An arginine ends the chain of the acylphosphatase from Candidatus Beckwithbacteria bacterium, offering a binder both a positive charge and a long side chain to lie against. It belonged to the site where an antibody Fv was varied, one variant at a time. None of these antibodies was made or tested, and all structures and binding effects are predictions.

Target sequence: MKKHLNITITGRVQGVGFRFFVKSLATKFNLSGFVKNQINGSVYLEIEGDTPNIEEFLVKIKQGPRNAKVQDFKIEEVKIKNFASFEILR

Starting Fv: VH: QVQLVQSGAEVKKPGASVKVSCRASGYNFTKYQIHWVRQAPGQGLEWMGWSNPLNGYTNYTQKFQGRVTLTTDTSINTAYMELSRLRPDDTAVYYCARIANIKGLLVGLDPWGQGTLVTVSS VL: QSVLTQPPSASGSPGQSVTISCTGTSNDPGLGDYLSWYQHHPGKAPKLMIYEDSKRPSGVPDRFSGSKSGNTASLTVSGLQAEDEADYYCNSEDENDHYVFGGGTKLTVL

Backbone model:
């Protein structure tokens, strides 16, 4: 069953390669969507795909890349939008 | 009008440090990263790093890790770049620049400060 | 490892078009997902001319256009004018969120 999650990540998460880390994992787990930096210092992403793959993805993303310090996650499930690929947005 | 105004030119000896200031006006200083870019004589633009006034976080290119310190003082809307253990090849014009916000996208560097010449010579 | 390669110079006569190339490596994160272009007149601050490969900030004339195909980005200046004589830099981010500038291209108006 496919899910779509909107995720906001706070902490030391910009300038640590977080967006490329997210794109690499989304590709590995065959997920679509996007990730971007937000003005308030957070990382925002939308992810879409099969529930088991999303669950594995979330375990990795909550750890973050080596130089990140993840403090909080906000997760919201919304309707499927049918993204074709995974992109880094600016 | 958004402006970045930098401190004046500096002449330094090898081994010294330099601290360049960048005073911001016309926007909410805490909302936008300040980047630092330099240009040595006859060379291209070289990115050094950024600081985020909101939280004090920084990101430096590997070349400058350990020699550059980027700080901000939000009480006077000013960013600072300090470069230590100066060498003659650190002679350059140093620019501060703000991350741009174009239609909600954090893309590019706009505006830039006027540049600060730092000369390192014996 | 990210390197953005530009020709060191380009030239054209007034009214002509000139294209400046910017080529990254073929691996991630060569050019990255998006690329910017800056104009730099000596003695002045650099100016953002193109963002997200092809978009112009407000105030940049439409005779400046950008494109990207594969691992090569291009800046085209049409209707060349004397004030277009400047250095031009492409810029992208690498996988560590570090900015990378190309080596720069000196555009001469003949």
């Amino acid at each position: 069953m496919k899910k779509h999650l909107n995720i906001t990540i706070t902490g030391r998460v910009q300038g640590v390669g977080f967006r490329f880390f997210v794109k690499s994992l989304a590709t590995k787990f065959n997920l679509s969507g996007f990730v971007k930096n937000q003005i308030n210092g957070s990382v925002y992403l939308e992810i879409e795909g099969d529930t088991p793959n999303i669950e594995e993805f979330l375990v990795k993303i909550k750890q973050g890349p080596r130089n990140a310090k993840v403090q909080d996650f906000k997760i919201e499930e919304v309707k499927i939008k049918n993204f074709a690929s995974f992109e880094i947005l600016r | 009008q958004v402006q970045l105004v930098q401190s004046g030119a500096e002449v330094k000896k090898p081994g010294a440090s330099v601290k360049v200031s960048c005073r911001a006006s016309g926007y909410n200083f805490t909302k936008y990263q300040i980047h630092w870019v330099r240009q040595a004589p006859g060379q291209g633009l070289e990115w050094m790093g950024w600081s985020n006034p909101l939280n004090g976080y920084t990101n430096y290119t590997q070349k400058f890790q350990g020699r550059v310190t980027l700080t901000t003082d939000t009480s006077i809307n000013t960013a600072y770049m300090e470069l230590s253990r100066l060498r003659p090849d650190d002679t350059a014009v140093y620019y501060c620049a703000r991350i741009a916000n174009i239609k909600g996208l954090l893309v590019g560097l706009d505006p830039w400060g006027q540049g600060t010449l730092v000369t390192v010579s014996s | 490892q990210s390197v953005l390669t530009q020709p060191p110079s380009a030239s054209g006569s007034p009214g002509q078009s000139v294209t400046i190339s910017c080529t990254g490596t073929s691996n991630d994160p060569g050019l990255g997902d998006y690329l910017s272009w800056y104009q730099h007149h000596p003695g002045k601050a650099p100016k953002l001319m193109i963002y997200e490969d092809s978009k112009r900030p407000s105030g940049v004339p439409d005779r400046f256009s950008g494109s990207k195909s594969g691992n090569t980005a291009s800046l085209t200046v049409s209707g060349l004018q004397a004030e277009d004589e400047a250095d031009y830099y492409c810029n992208s981010e690498d996988e560590n969120d570090h900015y990378v500038f190309g080596g720069g291209t000196k555009l001469t108006v003949l």

HC and LC mark the antibody's heavy and light chains, and unmarked residues are the target's. Numbering is sequential along each chain. Each variant was built on the parent, the best design up to that point.

In the starting model, the terminal arginine, R90, lay against HC L105 and LC Y34, while LC E93 formed salt bridges with both R90 and R19. LC D97 paired with R19 and hydrogen bonded to the backbone of the G15–V16–G17 loop. HC Y57 rested on G11 and R12, and HC L106 on I39.

## Variant 1: LC Y34F

LC Y34F was predicted to have no appreciable effect on binding. This CDR-L1 tyrosine had packed against R90, and phenylalanine kept that contact while also reaching I88 and L89. The hydroxyl therefore seemed dispensable, but the wider hydrophobic contact brought no evident gain. The parent was kept.

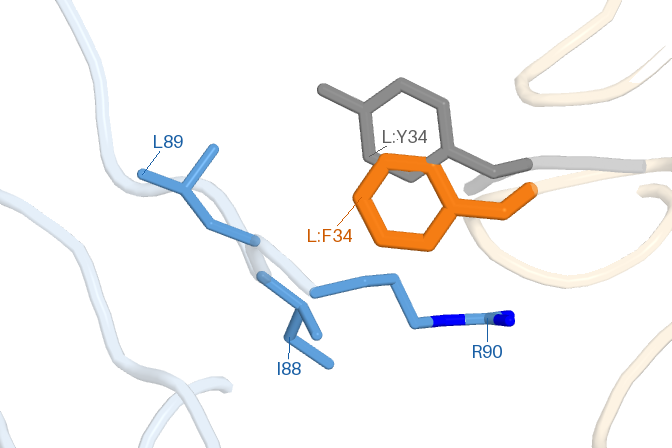
LC Y34F beside target I88, L89 and R90, with the old side chain gray, the new one orange and target residues blue. Each close-up shows one of several predicted models, with close polar atoms joined by dashes; the text goes by what most predictions agree on, which may be fewer bonds.

## Variant 2: HC V107Y, LC E93Y

Following HC V107Y and LC E93Y, the complex showed severely impaired predicted binding. HC V107 in CDR-H3 had only grazed R90, whereas LC E93 in CDR-L3 had bridged R19 and R90. The variant could not be placed reliably on the target. Removing an acid from between two arginines is a plausible cause, though the bulkier ring at HC 107 may also have interfered. Neither mutation was kept.

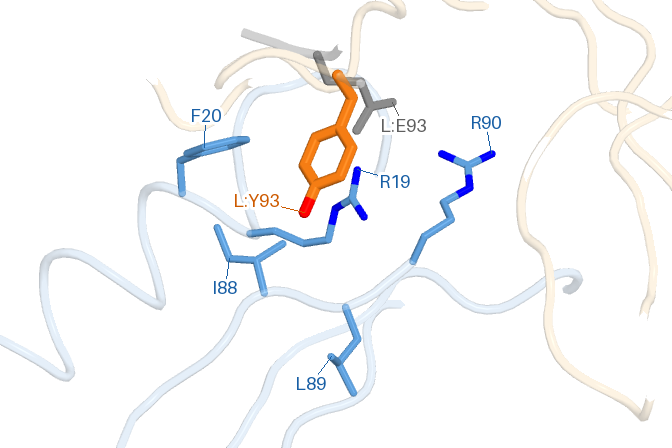
LC E93Y with target R19, F20, I88, L89 and R90.

## Variant 3: LC D33P

Relative to the parent, LC D33P probably bound about the same in the model. The CDR-L1 aspartate had formed a salt bridge with K23 and a hydrogen bond to the I88 backbone. Proline could make neither and only brushed I88, while LC Y34 gained contact with L89. Those polar bonds may have been worth little, as often happens where water competes for them. The parent stayed.

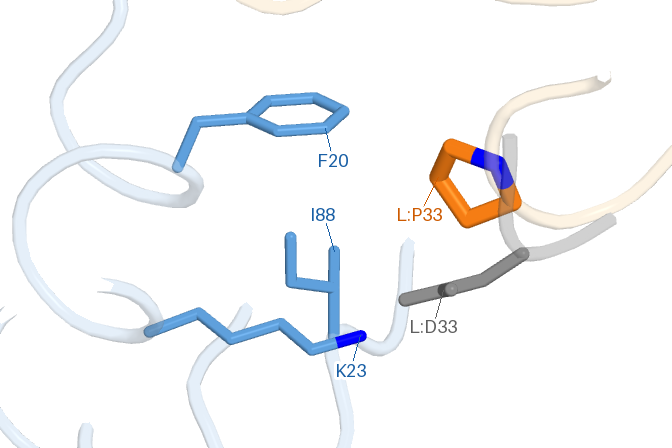
LC D33P with target F20, K23 and I88.

## Variant 4: HC L106F, LC D94F

HC L106F with LC D94F was predicted to weaken binding greatly. HC L106 in CDR-H3 had packed against I39, and LC D94 in CDR-L3 had lightly touched F20. Aromatic rings might seem natural partners for these hydrophobic residues, but no dependable complex emerged. One or both rings may have been too bulky, and the pair was discarded.

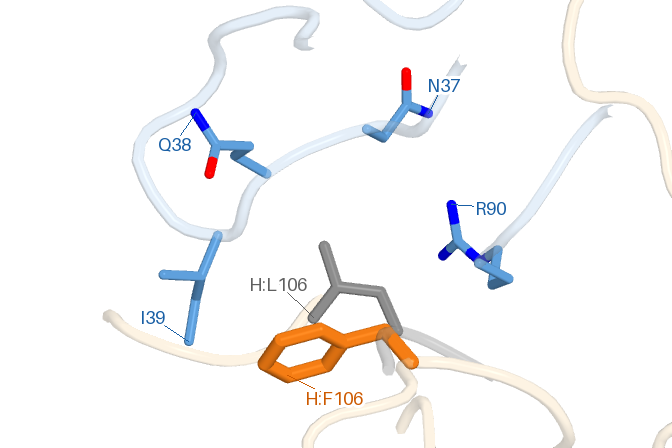
HC L106F with target N37, Q38, I39 and R90.

## Variant 5: HC N101E

Following HC N101E, the complex showed greatly improved predicted binding. The CDR-H3 asparagine had scarcely reached I39, and the longer glutamate packed against it. Elsewhere, the HC G104 backbone gained a hydrogen bond to K36, HC L105 settled on L89, and LC D33 packed against I88.

The glutamate formed no salt bridge with the target, so its benefit may have come from reach and a better seating of the loop. This variant became the parent.

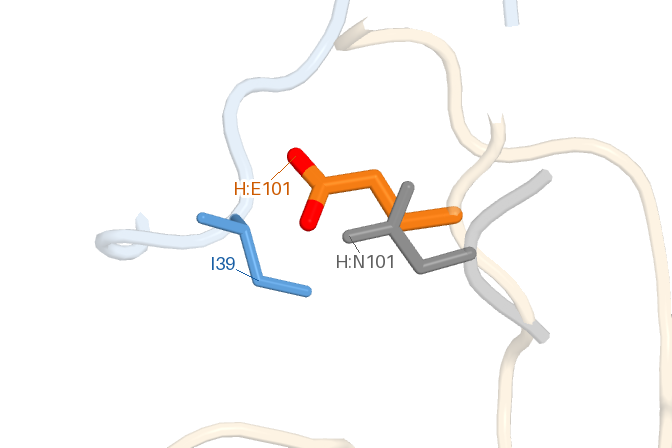
HC N101E beside target I39.

## Variant 6: HC Y57F, LC Y34F

Relative to the new parent, HC Y57F with LC Y34F probably bound no differently in the model. The CDR-H2 ring at HC 57 lay against R12 with or without its hydroxyl. At LC 34, phenylalanine kept the tyrosine's contacts with I88 and L89 but lost R90. Neither hydroxyl appeared important, and the parent was retained.

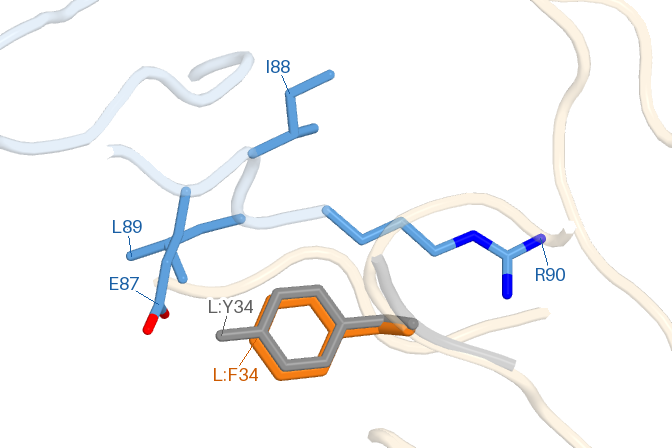
LC Y34F with target E87, I88, L89 and R90.

## Variant 7: HC Y57F, LC P57L, LC N96F

Together, HC Y57F, LC P57L and LC N96F improved predicted binding. HC F57 still rested on R12, and LC 57 in CDR-L2 made no lasting target contact as either residue. In CDR-L3, LC N96 had skimmed G15 and G17, whereas phenylalanine packed on V16 and G17. LC D97 gained a hydrogen bond to N37, although HC N59 left G15 and LC D33 lost its hold on I88.

Glycine leaves the backbone exposed for a flat ring to cover, making LC F96 a likely contributor, but it was not tested alone. All three mutations were carried forward.

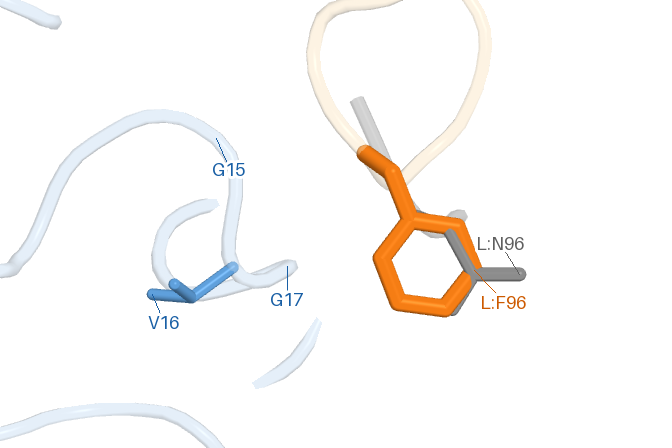
LC N96F beside target G15, V16 and G17.

## Variant 8: HC F57V, LC D28N, LC S36Q

Following HC F57V, LC D28N and LC S36Q, predicted binding was sharply impaired. The short valine hardly reached R12, and the neighboring HC T58 lost its backbone hydrogen bond to that arginine. In CDR-L1, LC S36 had hydrogen bonded to R90, a bond glutamine did not replace, while LC 28 stayed clear of the target. Loosening the hold on either arginine could have been responsible. The parent was kept.

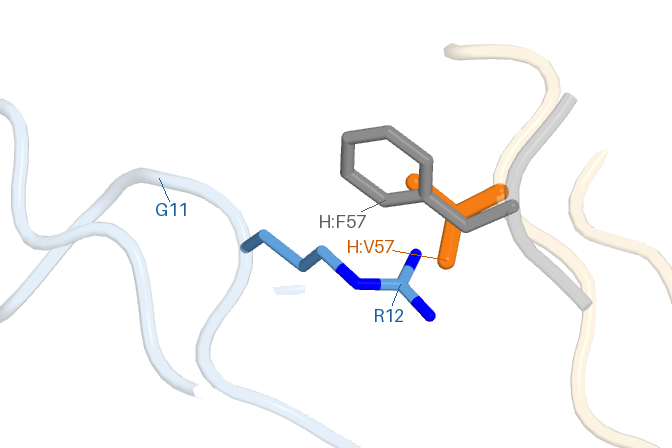
HC F57V with target G11 and R12.

## Variant 9: HC L106E, LC F96S

Relative to the parent, HC L106E with LC F96S probably bound far worse in the model. HC L106 had packed on N37 and I39, but glutamate lay against R90 instead, without a salt bridge. Serine at LC 96 only skimmed the loop that the ring had covered. The hydrogen bonds from LC S36 to R90 and LC D97 to N37 also disappeared.

New contacts from HC W50 and HC N59 to G15, and from LC D33 to I88, apparently could not offset the loss of hydrophobic packing. Both mutations were dropped.

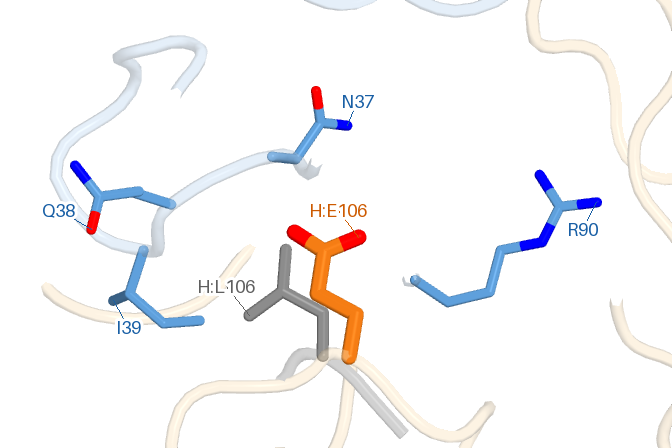
HC L106E with target N37, Q38, I39 and R90.

## Variant 10: HC E101D, LC D94P

HC E101D with LC D94P drastically weakened predicted binding. HC E101 had packed on I39 and LC D94 had grazed F20, but the variant had no trustworthy bound position. Aspartate keeps the charge while shortening the reach, and proline could have distorted CDR-L3. The two effects could not be separated, and the parent stayed.

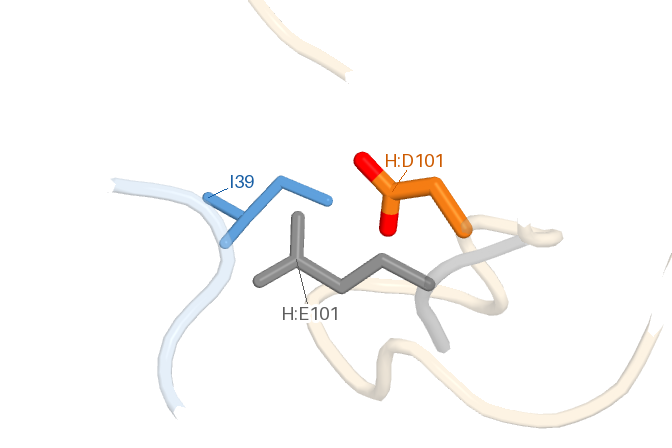
HC E101D beside target I39, with the variant laid onto the earlier design's pose.

## Variant 11: LC P29V

Following LC P29V, the complex showed essentially unchanged predicted binding. Neither proline nor valine held a consistent target contact at this CDR-L1 position, which may explain why the exchange was tolerated. Proline was retained.

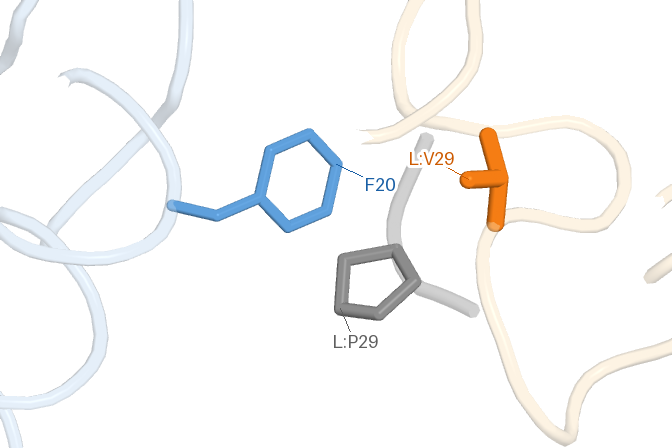
LC P29V and target F20, with the old binder laid onto the new pose.

## Variant 12: HC F57N, LC P29V, LC F96N

Relative to the parent, the combination of HC F57N, LC P29V and LC F96N probably bound worse in the model. The asparagines made only glancing contact where the rings had packed, HC 57 at R12 and LC 96 at the glycine loop. LC D97 exchanged its bond to N37 for one to the V16 backbone, LC Y34 bonded to E87, and HC N59 returned to G15.

Since LC P29V again made no contact and had been neutral alone, losing one or both rings was the likelier cause. The variant was set aside.

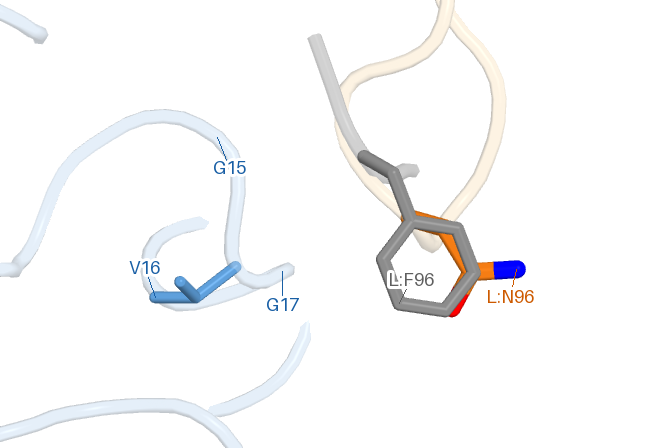
LC F96N with target G15, V16 and G17.

## Variant 13: HC A100I, LC Y34F

HC A100I with LC Y34F was predicted to improve binding. LC F34 packed on R90 as the tyrosine had, and added a hydrogen bond to it through the backbone. HC 100 in CDR-H3 had no persistent target contact before or after.

Because LC Y34F had been neutral in earlier settings, the isoleucine may have helped by bracing the loop, alone or together with the phenylalanine. The contacts did not settle this. Both mutations entered the parent.

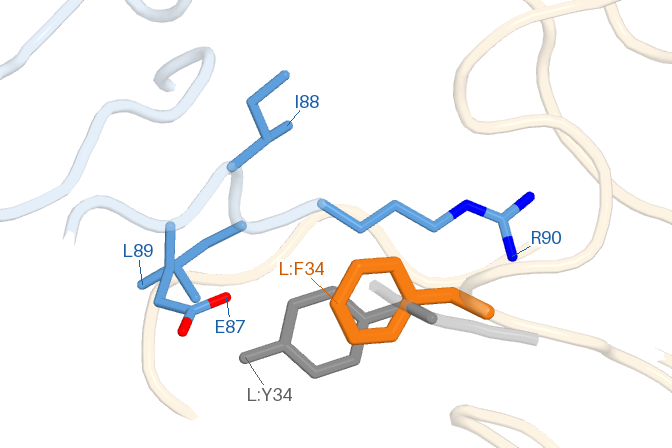
LC Y34F with target E87, I88, L89 and R90.

## Variant 14: HC L54Q, HC F57I

Following HC L54Q and HC F57I, both in CDR-H2, the complex showed impaired predicted binding. Glutamine packed on N40 as leucine had, gaining no hydrogen bond. Isoleucine kept contact with R12 but not G11, both of which the ring had covered in this parent. LC P29 also lost a contact it had acquired with F20. A branched side chain may be a poor substitute for a flat one here, though HC L54Q could share the blame. Neither was kept.

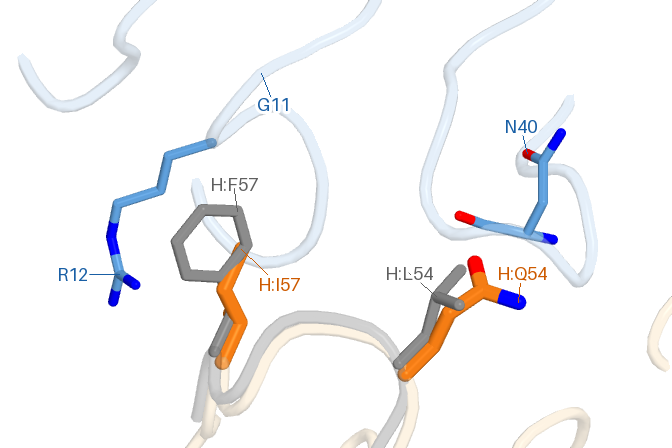
HC F57I and HC L54Q with target G11, R12 and N40.

## Variant 15: HC F57D, HC E101V

Relative to the parent, HC F57D with HC E101V probably bound less well in the model. Aspartate formed a salt bridge with R12 in place of the ring's packing on G11 and R12. Valine still packed on I39, but HC K31 in CDR-H1 lost its contact there. The new charge pair evidently did not make up for the combined losses, and the parent stood.

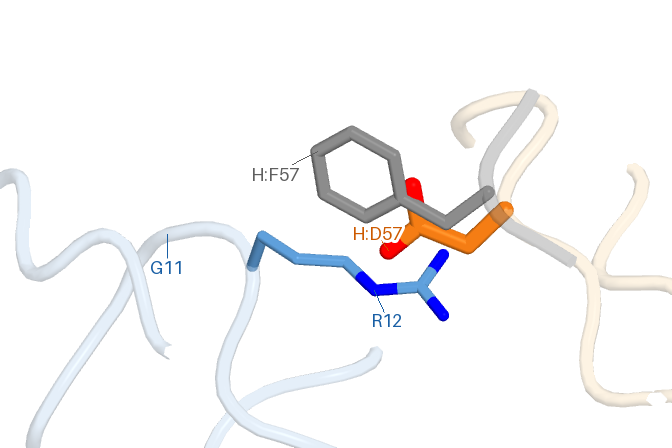
HC F57D with target G11 and R12.

## Variant 16: HC L105S, HC V107T, LC F96N

HC L105S, HC V107T and LC F96N together weakened predicted binding substantially. In CDR-H3, serine gave up the leucine's packing on L89, and both it and the threonine only brushed R90. LC N96 again skimmed the glycine loop. LC D97 gained bonds to the V16 and G17 backbone but lost N37, and HC N59 regained G15. Trading hydrophobic cover for small polar groups was the likely cost, and the mutations were dropped.

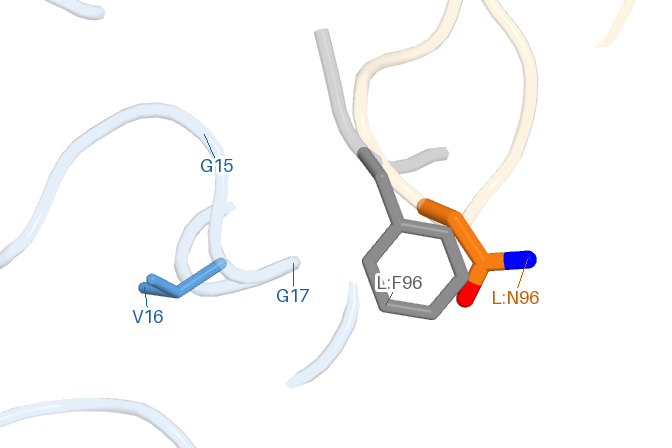
LC F96N with target G15, V16 and G17.

## What the target asked of a binder

The best design was variant 13, carrying HC Y57F, A100I and N101E with LC Y34F, P57L and N96F. Its interface was modelled with confidence, and it was predicted to bind far better than the starting Fv.

Final Fv: VH: QVQLVQSGAEVKKPGASVKVSCRASGYNFTKYQIHWVRQAPGQGLEWMGWSNPLNGFTNYTQKFQGRVTLTTDTSINTAYMELSRLRPDDTAVYYCARIIEIKGLLVGLDPWGQGTLVTVSS VL: QSVLTQPPSASGSPGQSVTISCTGTSNDPGLGDFLSWYQHHPGKAPKLMIYEDSKRLSGVPDRFSGSKSGNTASLTVSGLQAEDEADYYCNSEDEFDHYVFGGGTKLTVL

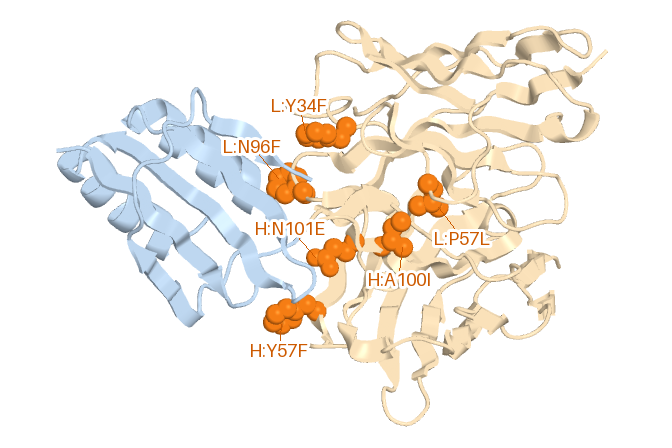
The final complex, with the target pale blue, the binder pale orange and side chains that differ from the start as orange spheres.

The predictions favored acidic residues facing the central arginines, with LC E93 between R19 and R90 and LC D97 pairing with R19 beside the glycine loop. They favored aromatic rings over glycine-containing loops, at HC 57 on G11 and R12 and at LC 96 on V16 and G17, and accepted either ring at LC 34 against R90. In CDR-H3 they favored glutamate at HC 101 reaching I39, the only mutation to help on its own, and leucines at HC 105 and HC 106 covering L89, N37 and I39. Isoleucine at HC 100 may have given indirect support.

LC 29 and LC 33 each tolerated a substitution. The predictions disfavored variants that replaced the rings at HC 57 or LC 96, made the CDR-H3 leucines polar, added aromatic bulk at HC 106 or HC 107, or altered LC E93 or LC D94. All of these changes came in combinations, so their individual costs remain uncertain, but they suggest against giving up close packing merely to gain a hydrogen bond or salt bridge.